# Mutating a minibinder against the ribosomal silencing factor RsfS

The starting design was a helical minibinder of 63 residues, modelled against the ribosomal silencing factor RsfS from an Acidobacteriota bacterium. Every structure and every effect on binding described here was predicted by computation, and none was measured.

Target sequence: MKMDTLKLALKSADDKKAHDCVALDISGIASFASRFLIVTGDSSRQNQAIADEIEKTLAGAGVRPEHVEGYRNAEWILLDYGDLVVHIFSRTARTYYDLERLWRDGRRLDVERLLADPAPGAAGQGARTAGGSGRKSAPGQG

Starting binder sequence: MSDFEKLMKEVKEYLENYKGDDEEELVKFINSMIEKAKKKLPEGIFQIFVELVMYLASIALNR

The predicted pose of the binder on its target:
Amino acid sequence: MKMDTLKLALKSADDKKAHDCVALDISGIASFASRFLIVTGDSSRQNQAIADEIEKTLAGAGVRPEHVEGYRNAEWILLDYGDLVVHIFSRTARTYYDLERLWRDGRRLDVERLLADPAPGAAGQGARTAGGSGRKSAPGQG
Amino acid sequence: MSDFEKLMKEVKEYLENYKGDDEEELVKFINSMIEKAKKKLPEGIFQIFVELVMYLASIALNR
């Protein structure tokens, strides 16, 4: 669940052209969550679009945020999914708060690999797999 | 600016100016920020705030 939620959120952010995406495994250093996803948009409108796409994609997988902070101003939007916390920053706020540096003791996950290995749960639901480029929901998922 | 962002900014500004030899004042500051956050933030966001602030403080204490 946690890795699937992270992959879906990351894919959604990438689809909306988020940049400087960092995924952290913080399960060894924090008790409230296992994963951070930190991304950056170029405007408050793009940050809202990133948040909207993440919420839409995860809702399709049956996952809703417990809390959302900062959506209106969109300099720092926080999406609290419990075990996953998503941080969507403006460039200025990203530099100022530097959260990925503060969590250096956490393990950085390979964002390129996560994007290349789509979430099995979401990909297997319904006929929605538009990215099903010759790969149906047969392999590995039953 | 959301209440969460405002509170995090206050913490960040204090820690940026922290000289590393005022541990009692650091603890007093952190406790006051936690009390403010408890009053302003939803419970789940408050937990995130506390953990982030405690982590930031631990980094400052190790300088």
């Amino acid at each position: 669940m946690k890795m699937d939620t992270l992959k879906l959120a990351l894919k959604s952010a990438d689809d909306k052209k988020a940049h400087d995406c960092v995924a952290l495994d913080i399960s060894g250093i924090a008790s409230f969550a296992s994963r951070f996803l930190i991304v950056t948009g170029d405007s408050s409108r793009q940050n809202q679009a990133i948040a909207d796409e993440i919420e839409k994609t995860l809702a399709g997988a049956g996952v809703r945020p417990e809390h959302v902070e900062g959506y209106r101003n969109a300099e720092w939007i926080l999406l609290d999914y419990g075990d996953l916390v998503v941080h969507i920053f403006s460039r200025t706020a990203r530099t100022y708060y530097d959260l990925e540096r503060l969590w250096r003791d956490g393990r950085r996950l390979d964002v390129e690999r996560l994007l290349a290995d789509p979430a099995p749960g979401a990909a297997g639901q319904g006929a929605r797999t538009a990215g099903g480029s010759g790969r149906k929901s047969a392999p590995g998922q039953g | 600016m959301s209440d969460f962002e405002k509170l995090m900014k206050e913490v960040k500004e204090y820690l940026e100016n922290y000289k590393g030899d005022d541990e009692e004042e650091l603890v007093k500051f952190i406790n006051s920020m936690i009390e403010k956050a408890k009053k302003k933030l939803p419970e789940g966001i408050f937990q995130i705030f506390v953990e982030l602030v405690m982590y930031l403080a631990s980094i400052a204490l190790n300088r």

The binder rested on the target through its first and third helices. On helix 1, F4, E5 and M8 gathered around the target's W76, while K12 and E16 reached the target's Y96. P42, in the loop before helix 3, lay against the target's H67.

Along helix 3, I45 and I48 covered a surface formed by the target's F32 and its strand residues H67, E69, L78, D80 and V85. The binder's E51 hydrogen-bonded to the target's S31. Farther along, the binder's L52, Y55, L56 and I59 met the region around the target's L102 and W103.

Each step mutated the working design, meaning the best design up to that point, and was compared with it.

## Step 1: P42→R

P42→R was computed to be unfavorable. The loop proline had rested against the target's H67, but with arginine there the binder could not be placed with confidence. Proline restricts the backbone and may have helped shape the approach to helix 3, although without a reliable structure the cause stayed uncertain. The starting design was kept.

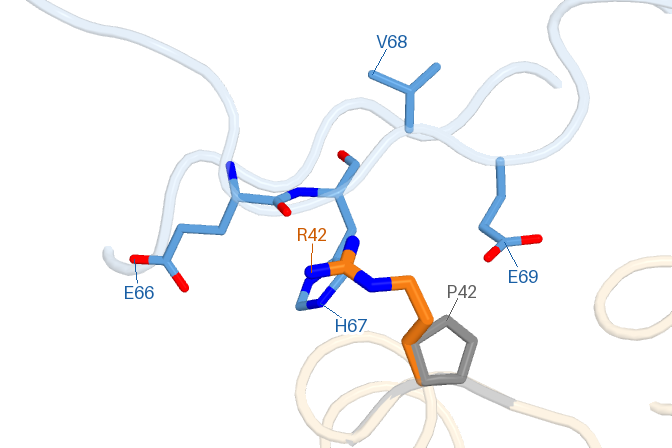
P42→R overlaid on the earlier pose near the target's H67 and E69, with the old side chain in gray, the new one in orange and target residues in blue. Dashes in these pictures mark polar contacts in a single prediction; the text goes by what most predictions agree on, which may be fewer bonds.

## Step 2: Y55→R

Y55→R, on helix 3, was computed to be strongly favorable. The tyrosine had packed against the target's L102 and W103 and hydrogen-bonded to D105 and the backbone of L102. Arginine preserved the packing and that backbone bond, formed a salt bridge with D105, and reached the backbone of the target's I29 as well. Nearby, the binder's E51 gained contact with the target's W103, while I59 lost contact with L102.

Arginine seemed well matched to this site. Its long aliphatic stem can lie along hydrophobic residues, while its positive tip pairs with a carboxylate and donates hydrogen bonds to backbone carbonyls. This variant became the working design.

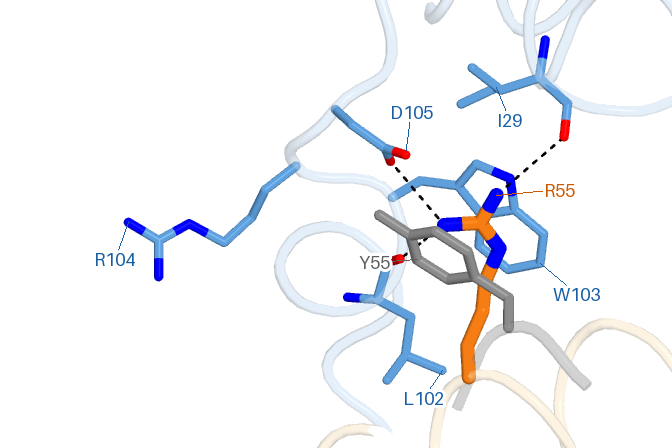
Y55→R beside the target's I29, L102, W103 and D105.

## Step 3: E51→F

For E51→F, the computed effect was strongly unfavorable. The glutamate on helix 3 had lain against the target's F32 and W103. An aromatic ring might seem a natural partner for these, but the binder adopted a different pose, with F51 against the target's H67, L78 and D80. The original arrangement apparently did not suit the replacement, and E51 stayed.

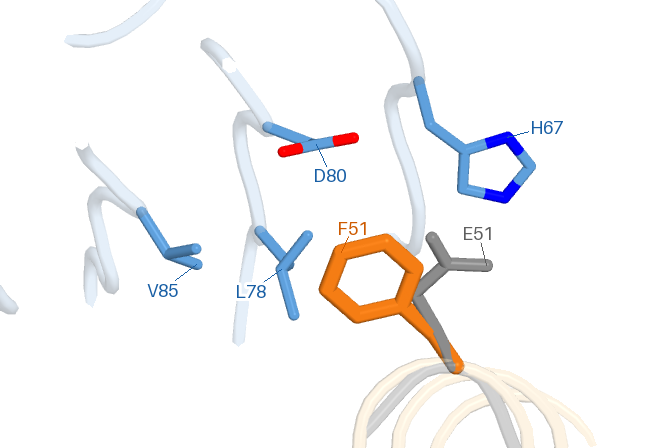
E51→F with the target's H67, L78, D80 and V85, the old binder overlaid on the new pose.

## Step 4: I45→S and L52→R

Together, I45→S and L52→R were computed to be highly unfavorable. On helix 3, I45 had covered the target's H67 and E69, and L52 had nestled against its W76, L99 and W103. The variant had no reliable binding pose. Serine removed nonpolar surface and arginine brought a charge to a hydrophobic patch, so either could have contributed. Neither was kept.

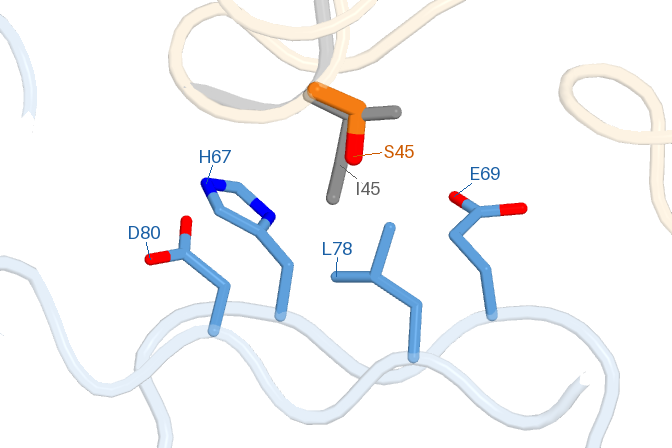
I45→S overlaid on the earlier pose, near the target's H67, E69, L78 and D80.

## Step 5: I45→T

I45→T was computed to be roughly neutral. Threonine, branched like isoleucine but smaller and polar, gave up the contact with the target's H67. It still packed against the target's E69 and added a hydrogen bond to it, which may have offset the loss. With no clear gain, the working design retained I45.

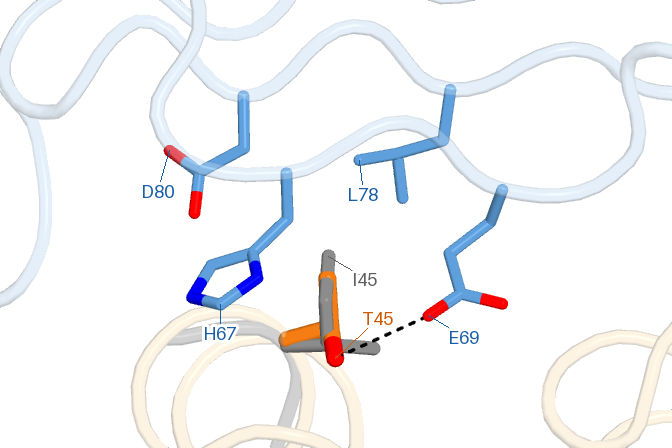
I45→T among the target's H67, E69, L78 and D80.

## Step 6: L52→S and I59→L

The pairing of L52→S with I59→L was computed to be favorable. Both lay on helix 3. L52 had packed against the target's W76, L99 and W103, whereas the small serine only grazed L102 and W103. I59 had touched the target's R101, and its replacement merely brushed L102.

These thinner contacts did not explain the gain. Less bulk at position 52 may have let the helix settle differently, or leucine may have helped through its greater helix propensity, but neither mutation was tested alone. Both joined R55 in the working design.

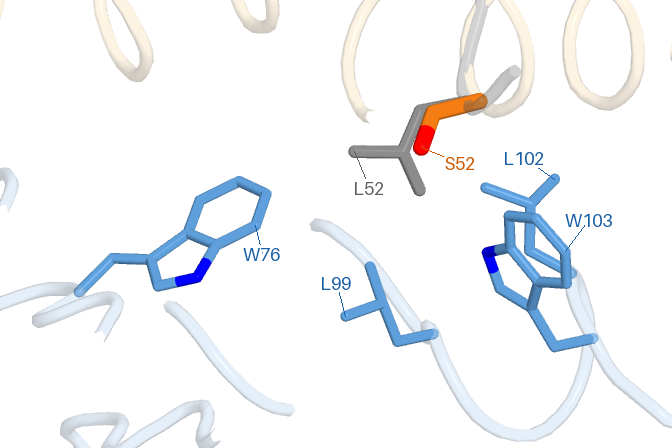
L52→S facing the target's W76, L99, L102 and W103.

## Step 7: E16→K and E51→L

Combining E16→K with E51→L was computed to be very unfavorable. E16, on helix 1, had only skimmed the target's Y96, while E51 had packed against its F32 and W103. No dependable pose emerged for the variant. The earlier result with phenylalanine cast suspicion on the hydrophobic replacement at position 51, but the charge reversal at 16 could not be excluded. Both were discarded.

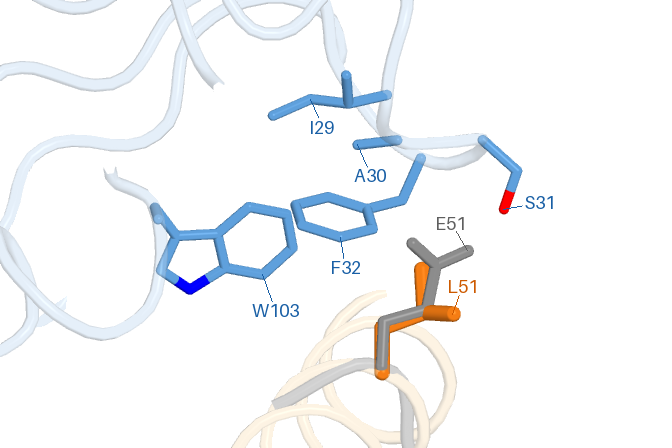
E51→L overlaid on the earlier pose, near the target's S31, F32 and W103.

## Step 8: I45→T

Made in the design that now carried S52 and L59, I45→T was computed to be strongly unfavorable. Here the isoleucine spanned the target's H67, E69, L78 and D80. Threonine reached only L78 and made no hydrogen bond to E69.

The same mutation had been neutral in step 5. The binder had apparently come to lean more heavily on I45, a reminder that a substitution needs retesting once its surroundings change. Isoleucine was retained.

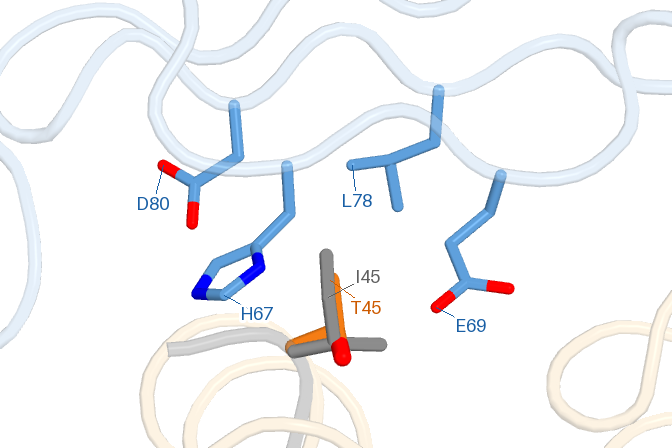
I45→T in the design carrying S52 and L59, with the target's H67, E69, L78 and D80.

## Step 9: P42→K

The computed effect of P42→K was essentially neutral. Lysine packed against the target's H67 just as proline had, and formed no salt bridge with the nearby E69. Proline was therefore not indispensable in this design. The contacts did not reveal why arginine had fared worse in step 1, though that test used a different background. P42 remained.

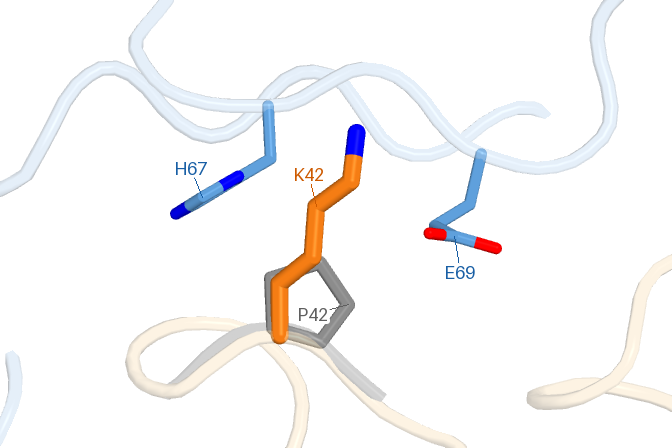
P42→K next to the target's H67 and E69.

## Step 10: E51→V

E51→V was computed to be markedly unfavorable. Valine kept contact with the target's W103 but traded F32 for L102, and the binder shifted. On helix 1, E5 and M8 left the target's W76, and K12 lost a hydrogen bond to the backbone of Y96.

New contacts appeared, linking the binder's S2, M8 and I48 to the target's E69, Y97 and F36, respectively, but evidently did not compensate. As with phenylalanine, a nonpolar residue at position 51 seemed to unsettle the whole interface. The mutation was dropped.

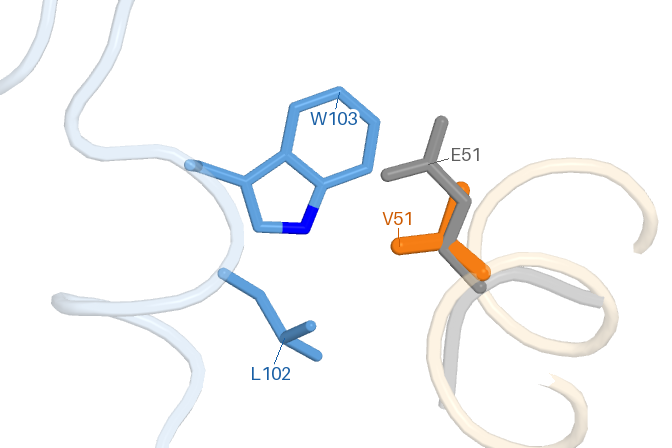
E51→V near the target's L102 and W103, the old binder overlaid on the new pose.

## Step 11: R55→I

Making R55→I produced a change computed to be strongly unfavorable. Isoleucine still packed against the target's L102 and W103, but its side chain could supply neither the salt bridge to D105 nor the hydrogen bonds to the backbone of I29 and L102. This suggested that much of arginine's value lay in its charged tip. R55 stayed.

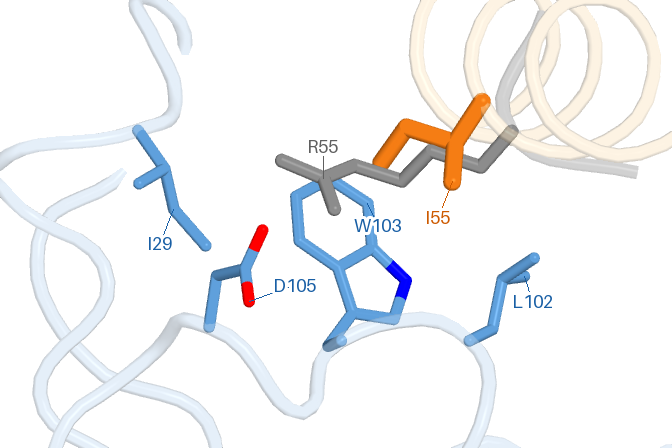
R55→I with the target's I29, L102, W103 and D105.

## Step 12: K12→W and G44→N

K12→W and G44→N were jointly computed to be highly unfavorable. On helix 1, tryptophan preserved the lysine's packing against the target's Y96 and Y97, kept the hydrogen bond to the Y96 backbone, and also reached L102. On helix 3, G44 had scarcely met the target's H67 and D80, whereas asparagine hydrogen-bonded to E66 and D80.

The added contacts gave no explanation for the decline. Extra bulk or the cost of burying polar groups may have mattered, but the mutations could not be judged separately. Neither was carried forward.

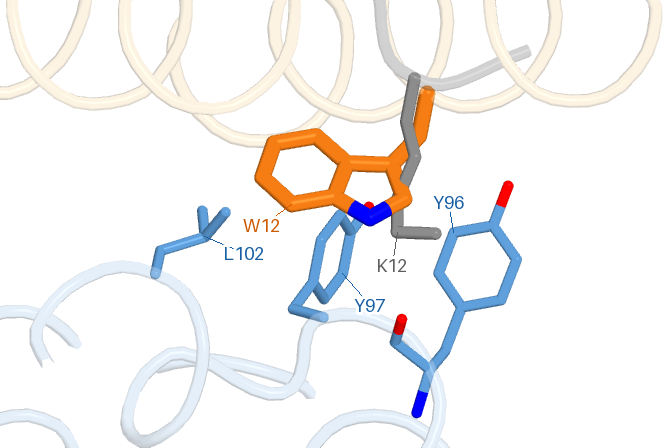
K12→W against the target's Y96, Y97 and L102.

## Step 13: R55→V

R55→V was computed to be very unfavorable. The short valine touched the target's R101 and L102, giving up W103 along with all of arginine's polar interactions. The binder's M8 gained contact with the target's Y97, but the result echoed isoleucine's: a nonpolar side chain seemed unable to stand in for arginine. The working design was unchanged.

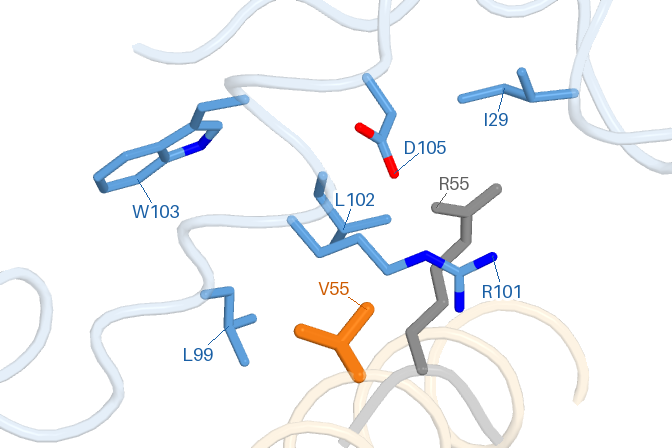
R55→V near the target's I29, R101, L102, W103 and D105.

## Step 14: G44→S and R55→Y

With G44→S and R55→Y, the computed outcome was strongly unfavorable. Serine added a hydrogen bond to the target's D80. Tyrosine did not recover its original hydrogen bonds, and instead lay against the target's D98, R101 and L102 in a shifted pose.

The binder's E5 moved from the target's W76 to G70 and N73, and S2 bonded to E69. Meanwhile K12 lost its bond to the target's Y96, and E51 left F32. Losing arginine was a plausible cause given step 2, though serine may have contributed. Both mutations were set aside.

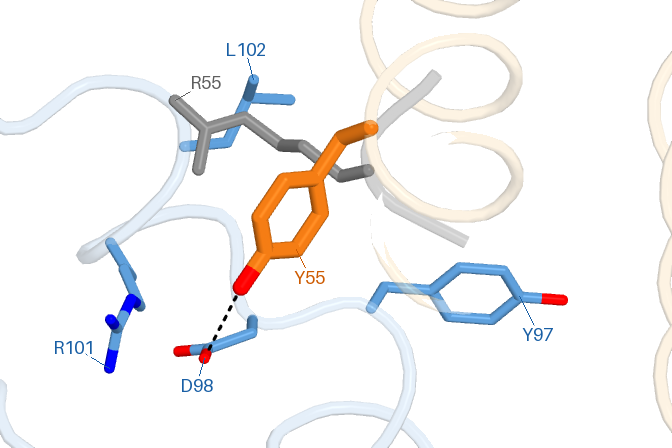
R55→Y near the target's D98, R101 and L102, the old binder overlaid on the new pose.

## Step 15: E51→D and R55→E

The double mutation E51→D and R55→E was computed to be highly unfavorable. The shorter aspartate hydrogen-bonded to the side chain and backbone of the target's S31 and still touched W103, but lost F32. Glutamate at 55 packed against the target's L102 and W103 without any of arginine's polar bonds. A negative charge near the target's D105 was probably costly, although its share was not isolated. The pair was not kept.

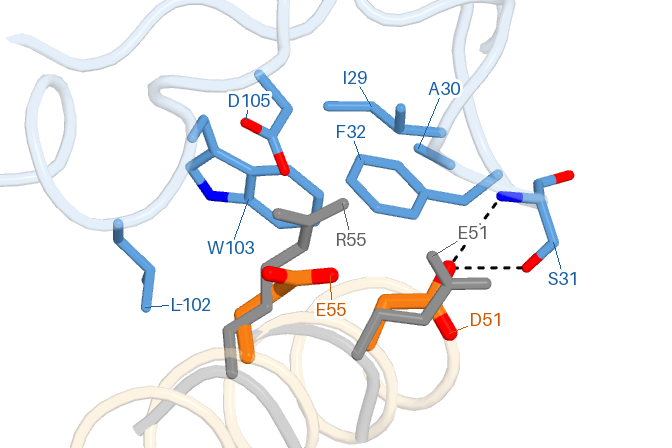
E51→D and R55→E among the target's S31, F32, L102, W103 and D105.

## Step 16: I45→N

On its own, I45→N was computed to be strongly unfavorable. Isoleucine had bridged the target's H67, E69, L78 and D80, while the asparagine variant could not be positioned reliably. Although this patch is largely polar, it appeared in this design to reward a nonpolar side chain lying across it, consistent with step 8. I45 was preserved.

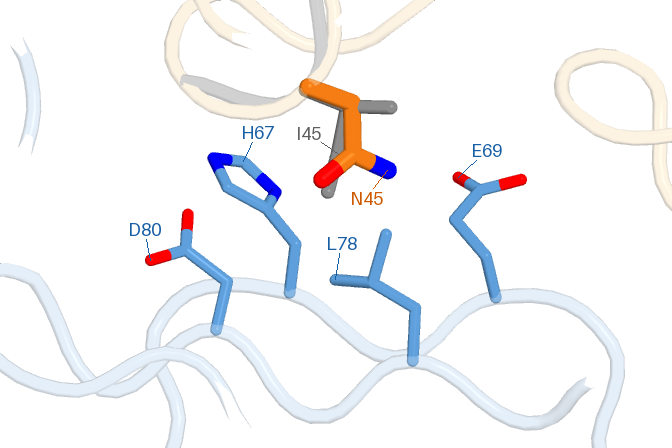
I45→N overlaid on the earlier pose, by the target's H67, E69, L78 and D80.

## Step 17: R55→G and L56→M

R55→G together with L56→M was computed to be very unfavorable. Methionine packed against the target's L102 as leucine had, but glycine made only glancing contact there and lost the links to I29, W103 and D105. Glycine also tends to destabilize helices, making it the likelier cause, though methionine was never tested alone. Neither was adopted.

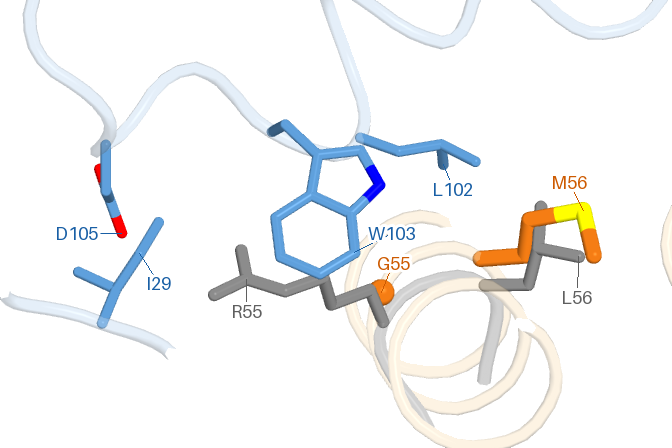
R55→G and L56→M near the target's I29, L102, W103 and D105.

## Step 18: M1→Q and E16→P

The combination of M1→Q and E16→P was computed to be unfavorable. At the binder's N terminus, glutamine brushed the target's N73 just as methionine had. Proline lost E16's faint contact with the target's Y96. Elsewhere, the binder's E5 left the target's W76 and M8 gained Y97. Proline lacks the backbone NH that a helix uses and may have distorted helix 1, but its effect was not separated from glutamine's. Both were left out.

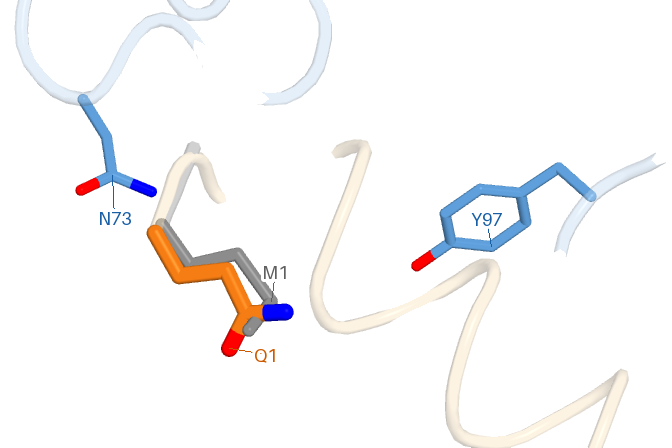
M1→Q with the target's N73 and Y97.

## The final design

The best design was the one reached in step 6, carrying L52→S, Y55→R and I59→L. Compared with the start, it was computed to be far more favorable, and its interface was predicted with confidence.

Final binder sequence: MSDFEKLMKEVKEYLENYKGDDEEELVKFINSMIEKAKKKLPEGIFQIFVESVMRLASLALNR

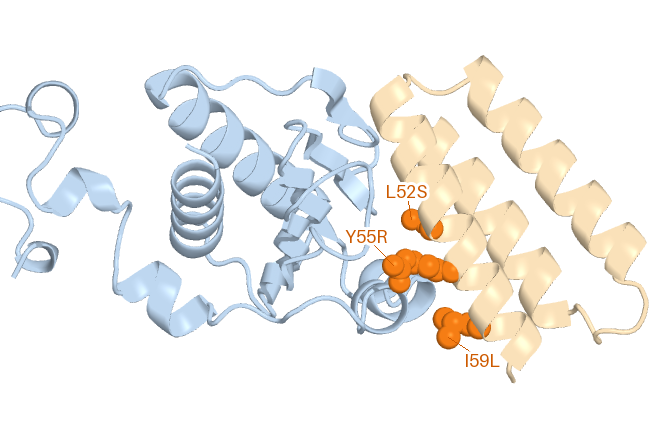
The final complex, with the target in pale blue, the binder in pale orange and the side chains that differ from the start as orange spheres.

## What RsfS wants from a binder

The predictions most clearly favored arginine at binder position 55, with its stem against the target's L102 and W103 and its tip engaging D105 and the backbone of I29 and L102. They also favored isoleucine at 45, spread across the target's H67, E69, L78 and D80, and glutamate at 51, against F32 and W103. Serine at 52 and leucine at 59 were favored as a pair, despite little direct contact.

The rest of the modelled interface was less thoroughly tested. The binder's F4, E5 and M8 surrounded the target's W76, and K12 held Y96 and Y97. The binder's Q47 and I48 met the target's F32, with I48 extending to L78 and V85, while L56 covered L102. Binder position 42 accepted proline or lysine beside the target's H67.

The predictions argued against replacing R55, putting hydrophobic residues at 51, or introducing small polar residues at 45 once S52 and L59 were present. Extra contacts were no guarantee of better predicted binding, and the variants that moved the binder out of its pose all fared much worse.